The target is a GIY-YIG nuclease family protein from Neobacillus, or possibly one domain of it. Its site combines a largely hydrophobic helical face with neighboring strands and loops, and the binder is a 70-residue, three-helix miniprotein. Nothing here has been measured: all structures and effects on binding are model predictions.

Target sequence: MSNSFGNIDNIPSRDLPKKPGVYLLHDKKTGWIYVGGTKNIRSRISVHRSLLHRKKHTNNQLQKAYDKGELFVYVLVVLPSTETKTRIEEIEGYFIKAIPTLFAIDSINLRCND

Starting binder: MSRFEEYAERLAREPSPEERRRILSEGLESFSRYYLRRSEEAASSEDPDEAMRRFLRDLRDLLERVRRRR

Predicted starting complex, target first:
């Protein structure tokens, strides 16, 4: 649970928590950011990686970042297993709204853009 | 002033797009490490429910402060 970032291809799945939370995918070449929330971070990152590896991801910007080898994973918050989907989405929304202002990013992909 | 607001100031005064992306990556790494550690500490405390509520309130307050900066 101490691994909060890394290239998506290089993070061992066992290092990602099997807990609800909010994560961030970052294209280091362009500065682009994708924020997502999930009931299971390990499973969600595994699905992203599988779709990206097979070139089946519906998010074009994620697929482009992955194909260039510059897509990095950060785990922002780990939540108790009892946390509701509604609360996870609320927390995700705070990050989606705050990160562009805090880090002066011109664009960020919203959590529902799959 | 939080460390993350200091990253925002560094970014605001950096004209190079390439250097801005480097500073962003440093800030996101620091941001992630800090909040992940904070959330894990709350979950491991003597009263995890209360500690998690305090953590989430503090996070919300920080993010609202950032949002109010136009």
């Amino acid at each position: 649970m101490s691994n909060s970032f890394g290239n998506i291809d290089n993070i061992p799945s066992r290092d990602l928590p099997k807990k609800p939370g909010v994560y961030l995918l970052h294209d280091k070449k362009t500065g682009w950011i994708y924020v997502g929330g999930t009931k299971n971070i390990r499973s969600r990152i595994s699905v992203h990686r599988s779709l990206l590896h097979r070139k089946k991801h519906t998010n074009n910007q994620l697929q482009k970042a992955y194909d260039k080898g510059e897509l990095f994973v950060y785990v922002l918050v780990v939540l108790p297993s009892t946390e509701t989907k509604t609360r996870i989405e609320e927390i995700e929304g705070y990050f989606i709204k705050a990160i562009p202002t805090l880090f002066a990013i011109d664009s960020i992909n919203l959590r529902c853009n799959d | 002033m939080s460390r993350f607001e200091e990253y925002a100031e560094r970014l605001a005064r950096e004209p190079s797009p390439e250097e801005r992306r480097r500073i962003l990556s440093e800030g996101l790494e620091s941001f992630s490490r800090y909040y992940l550690r904070r959330s894990e500490e709350a979950a491991s405390s003597e009263d995890p429910d209360e500690a998690m509520r305090r953590f989430l309130r503090d996070l919300r307050d920080l993010l609202e402060r950032v949002r109010r900066r136009r």

At the start, binder helix 1 lies against target L102 and F103, helix 2 crosses the strands around target H26 and Y74 to V78, and helix 3 follows target I91 to L102. Replacements are always in the binder, and each step is compared with the baseline, the best design so far.

The first step is L36F+R67N. Binder L36 packs on target V78 and shares a backbone hydrogen bond with L76, while binder R67 sits near the like charge of target K97. Predicted affinity is about unchanged, and the baseline stays. F36 keeps the backbone bond and reaches the target's N-terminus, and N67 has no steady contact. Hydrogen bonds lost elsewhere may offset any gain.

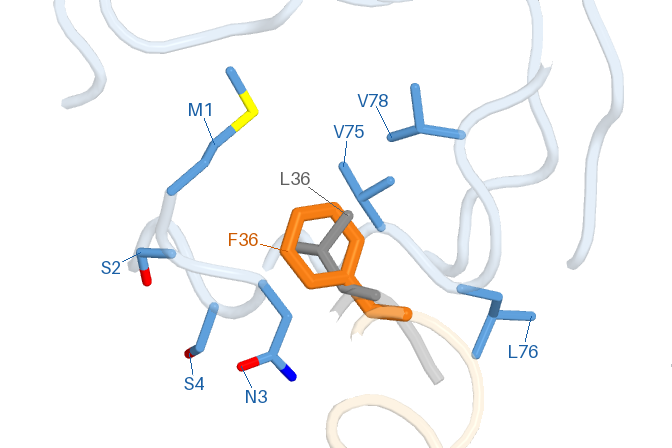
L36F beside target M1 to S4, V75, L76 and V78, with the old side chain gray, the new one orange and target residues blue. Only one of the repeated predictions is pictured each time, with dashes for its possible hydrogen bonds; a bond that most other predictions lack is treated as absent in the text.

Next comes L36W+S39E+E64R+V66A. Besides L36, this replaces S39, which packs on target V77 and hydrogen-bonds to the V78 backbone; V66, which meets target T101 and L102; and E64, which has no steady partner. The variant scores far below the baseline and has no reliable placement. Crowding at the target strand is plausible, but no single replacement can be blamed.

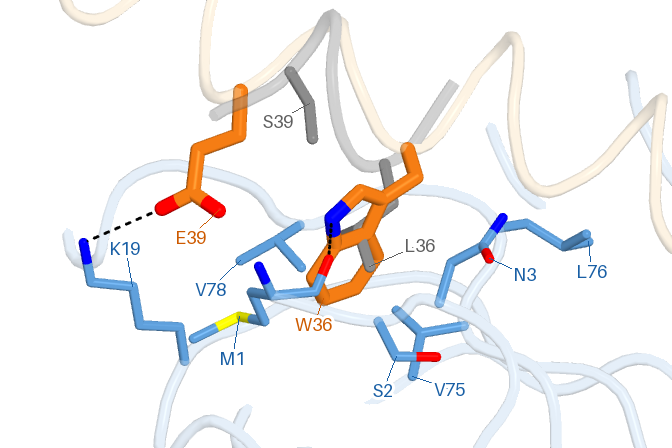
L36W and S39E near target V75, L76 and V78.

A8T replaces an alanine that packs on target L102. It is predicted to impair binding and is dropped. T8 only grazes L102, suggesting that its branched side chain fits poorly in these surroundings.

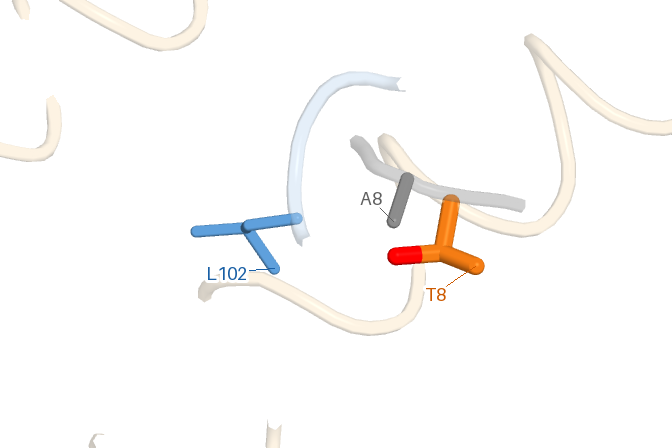
A8T beside target L102.

L24Y alters a leucine resting on target H26, G31, F103 and I105. Predicted affinity falls, so the leucine stays. Y24 keeps those partners, adds target I33 and hydrogen-bonds to the G31 backbone. These contacts do not explain the decline, and show that touching more of the target need not help.

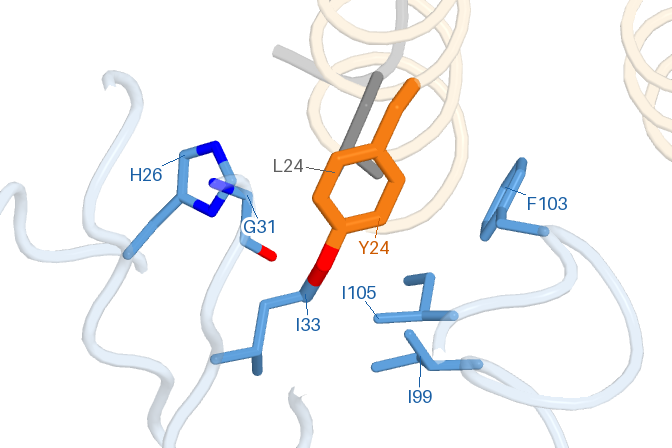
L24Y among target H26, G31, I33, F103 and I105.

S32A removes the hydroxyl from a serine that packs on target Y74 and hydrogen-bonds to the V75 backbone. The calculation favors it, making this the new baseline. A32 still packs on Y74 but loses the bond. Alanine stabilizes helices and is cheaper to bury than serine, which may outweigh that loss.

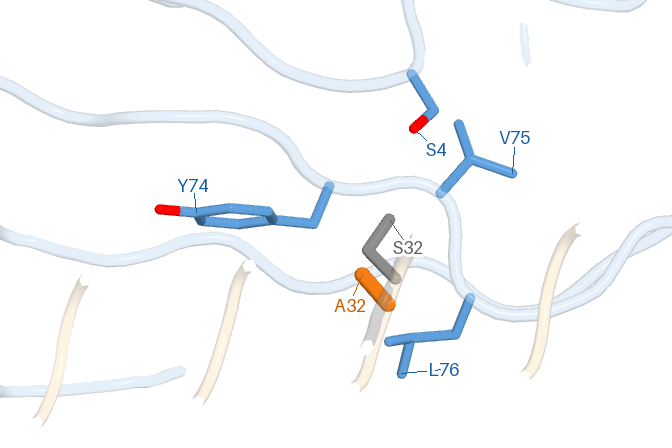
S32A beside target Y74, V75 and L76.

In E5V+G27V+R33W+R67E, the old E5 and G27 brush target L102 and F103 respectively, R33 packs on target F5, and R67 is near target K97. Predicted affinity falls sharply, and the set is discarded. V5, W33 and E67 find no steady partners. V27 packs on target F103, but binder Y7, L24 and L28 all lose that ring, so the valine may be displacing its neighbors.

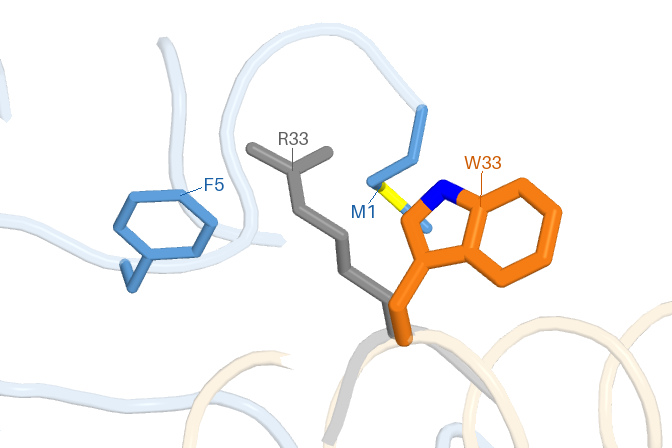
R33W near target M1 and F5.

The following step is S16D+E29D+V66A+R69L. Binder E29 packs on target F5 and V66 on target T101 and L102, while the loop residues S16 and R69 lack steady contacts. The variant scores above the baseline and replaces it. A66 keeps valine's partners and adds target A98, L69 brushes target L102, D29 lightly meets target S4 and Y74, and D16 stays free. Binder L59 and L62 also gain packing, so helix 3 may sit closer, though the credit cannot be divided.

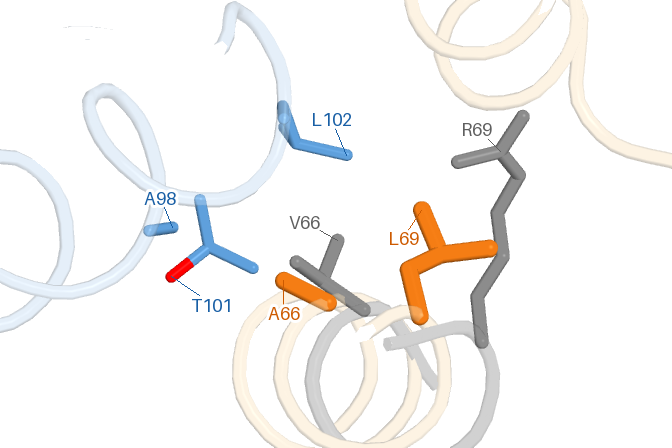
V66A and R69L by target A98, T101 and L102.

A8T+F31L changes the alanine on target L102 together with a phenylalanine on target F95, I99, L102 and F103. The pair is predicted to improve binding and is carried forward. L31 keeps all those partners except L102, whose backbone now hydrogen-bonds to T8. Since A8T alone was disfavored on an earlier baseline, the smaller leucine may give threonine room to settle.

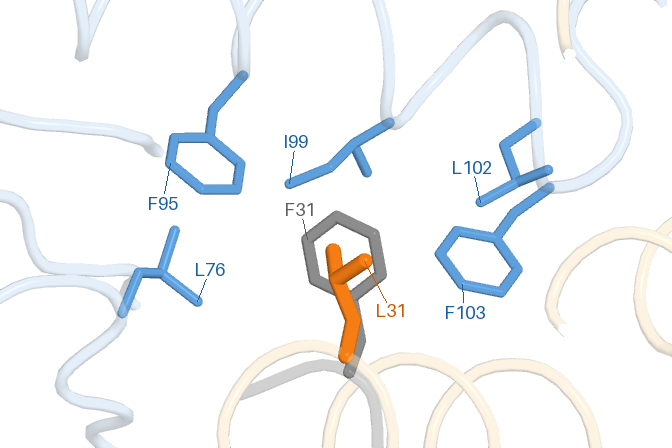
F31L among target L76, F95, I99, L102 and F103.

L11M+Y35R+R60I+L62A spans all three helices. L11 packs on target F103, Y35 on target F95, R60 on target Y94, and L62 on target A98 and L102. It is strongly disfavored and set aside. M11 and I60 keep their partners, but R35 only skims target L76 and F95, and A62 has no steady contact. Binder L31 also leaves F95, and binder L36 loses its backbone bond. Thinner cover over the hydrophobic face is a likely cost.

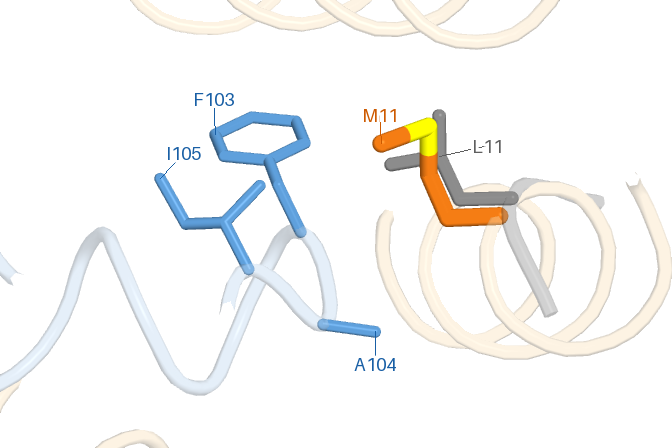
L11M beside target F103, A104 and I105.

L11I+L24A replaces two leucines on target F103, the second of which also touches target H26, G31 and L110. The variant scores about level with the baseline, which stands. I11 holds F103, while A24 scarcely reaches it. Binder L28 shifts from target L24 and Y74 to target I99 and I105, perhaps compensating.

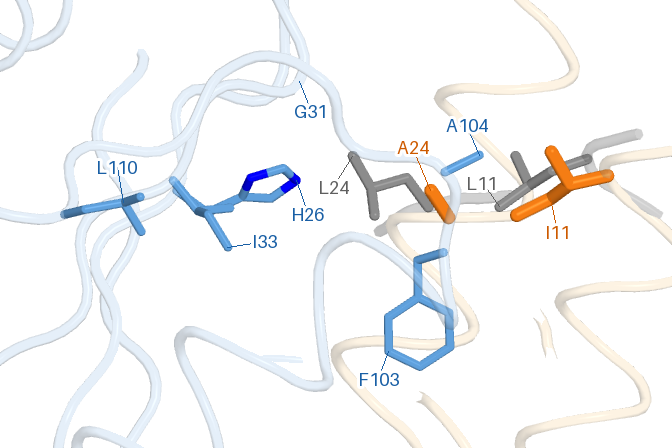
L24A and L11I around target H26, G31, F103 and A104.

D29G+S39K+F55M+L69N alters light contacts from D29 to target Y74 and from L69 to target L102, along with S39 and F55, which both pack on target V77. Predicted affinity drops steeply, and no dependable pose emerges, so none is kept. Lysine may be too long for the serine's place, and glycine may loosen helix 2, but the cause is unresolved.

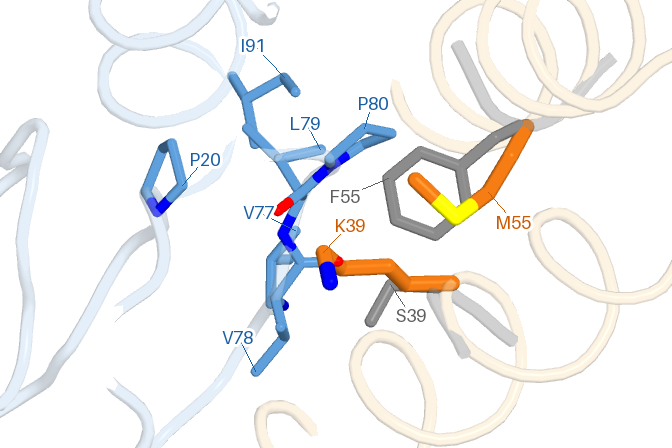
S39K and F55M near target V77 to P80, with the variant overlaid on the earlier design's pose.

L24A+L36K trims the leucine on target H26, G31, F103 and L110 and swaps the one bonded to target L76 and packed on V78. Predicted affinity rises, giving a new baseline. K36 preserves both contacts and extends to target N3, F5 and V75, while A24 grazes target F103 and binder L28 again moves to target I99 and I105. Lysine's long chain can pack while leaving its charge exposed. It may supply the gain, as L24A was neutral alongside L11I, but it is not tested alone.

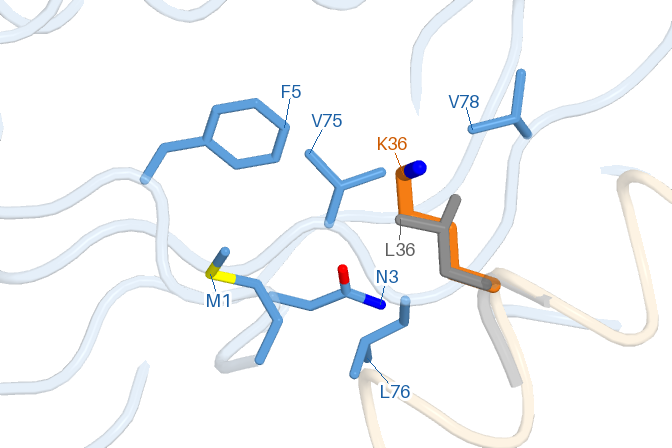
L36K with target N3, F5, V75, L76 and V78.

Then comes R21E+L28G+R60L+L63F. R21 hydrogen-bonds to the target K29 backbone, L28 packs on target H26, I99, F103 and I105, R60 on target Y94, and L63 on target Y94, K97 and A98. The variant scores far below the baseline, with its position on the target uncertain. Removing the well-packed L28 side chain is one likely cause, though the others may contribute.

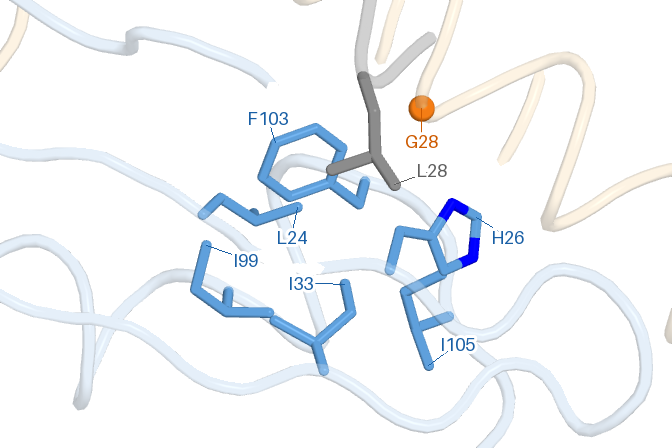
L28G near target H26, I99, F103 and I105.

In L11I+G27L, the original leucine packs on target F103 and A104, and the glycine just brushes F103. The pair is predicted to impair binding severely and is dropped. I11 keeps only F103. L27 packs on target L102 and F103, while binder F4 loses the former and Y7 the latter. L11I was tolerated in another pairing, so suspicion falls on bulk at position 27, as with G27V.

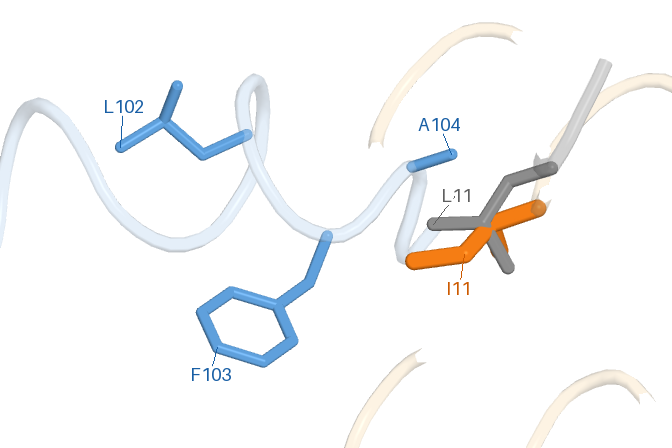
L11I beside target L102, F103 and A104.

L11Q+S39N+M52L+F55S changes L11 on target F103 and A104, S39 and F55 on target V77, and M52, which skims target L79, E83 and R87. The calculation strongly disfavors it, and the baseline holds. Q11 hydrogen-bonds to the target F103 backbone and N39 to those of target L76 and V78. L52 packs on target L79 and P80, but S55 has no steady contact. The new bonds apparently cannot repay the lost packing on F103 and V77.

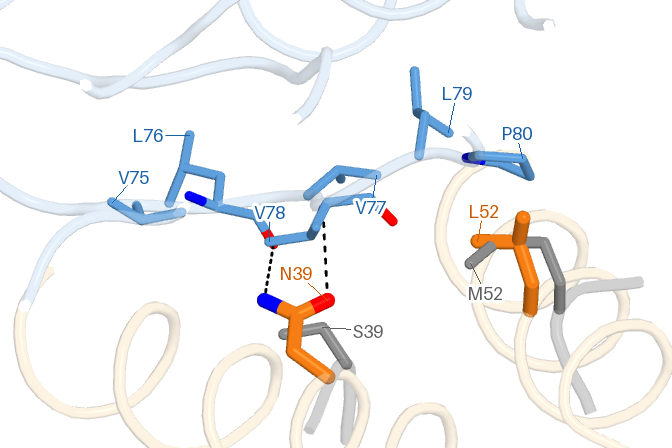
S39N and M52L along target V75 to P80, with the old binder overlaid on the new pose.

S39Y+L59M replaces the serine against target V77 and V78 and a leucine on target I91, Y94 and F95. Predicted affinity falls far, and the variant, which cannot be placed with confidence, is rejected. Every variant enlarging S39 has fared much worse, suggesting tight space there, although each carried other replacements.

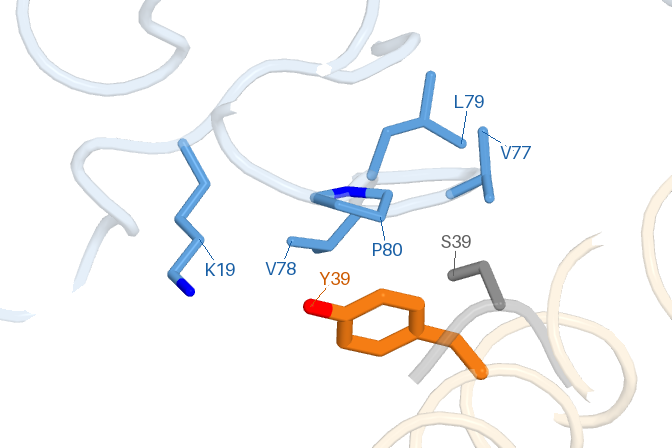
S39Y near target V77, V78, L79 and P80.

R20L changes an arginine with no steady target contact. It scores far below the baseline and is not retained. L20 has no steady partner either; binder L11 loses target A104, and binder M52 gains packing on target L79. These small shifts do not explain so large an effect.

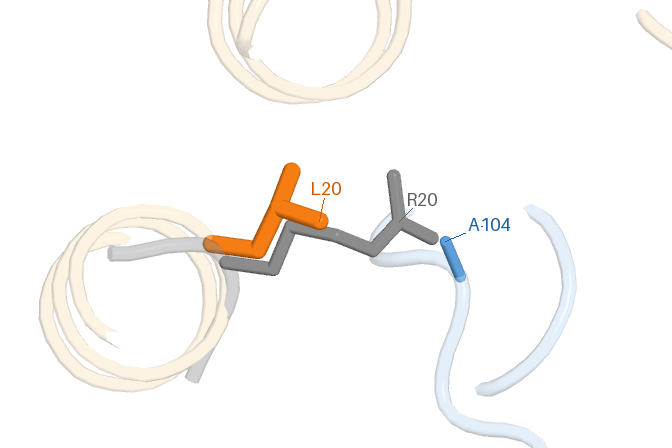
R20L near target A104.

D29L replaces an aspartate that hydrogen-bonds to target S2 and the N3 backbone and packs on Y74. Predicted affinity holds about steady, so D29 remains. L29 gives up the bonds and packs on target F5 and Y74, apparently an even exchange.

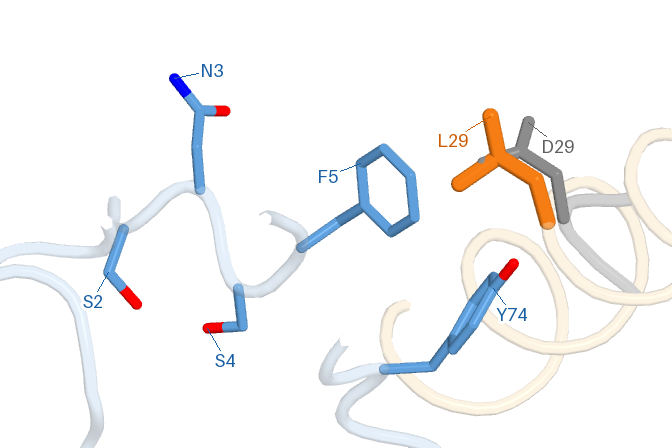
D29L among target S2 to F5 and Y74.

The best design overall carries A8T+S16D+L24A+E29D+F31L+S32A+L36K+V66A+R69L. It scores far above the start, and its interface is predicted with confidence.

Final binder: MSRFEEYTERLAREPDPEERRRIASEGLDSLARYYKRRSEEAASSEDPDEAMRRFLRDLRDLLERARRLR

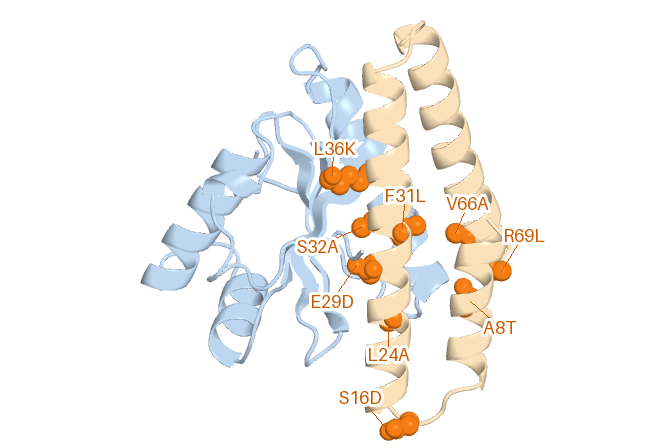
The final complex, with the target pale blue, the binder pale orange and side chains that differ from the start as orange spheres.

The predictions favor broad hydrophobic cover of the target's helical face. Binder F4, Y7 and L11 meet target L102 and F103, leucines at 28 and 31 converge on target I99 and F103, and Y35 covers target F95. Leucines at binder 56, 59, 62 and 63 follow target I91 to L102. Small residues suit the close approaches: glycine at binder 27 and alanine at 32, with alanine also accommodated at 24 and 66.

Along the target's V75 to V78 strand, the favored arrangement has lysine at binder 36 with its backbone bond to target L76, serine at 39, and phenylalanine at 55 against target V77. At the edges, binder R21 bonds to the target K29 backbone, T8 is favored in company with L31, and position 29 accepts aspartate or leucine.

The calculations argue against tyrosine at binder 24 and leucine in place of R20. Less directly, since the evidence comes from combined replacements, they discourage bulk at 27 or 39 and trading away hydrophobic packing at 28, 35, 55 or 62.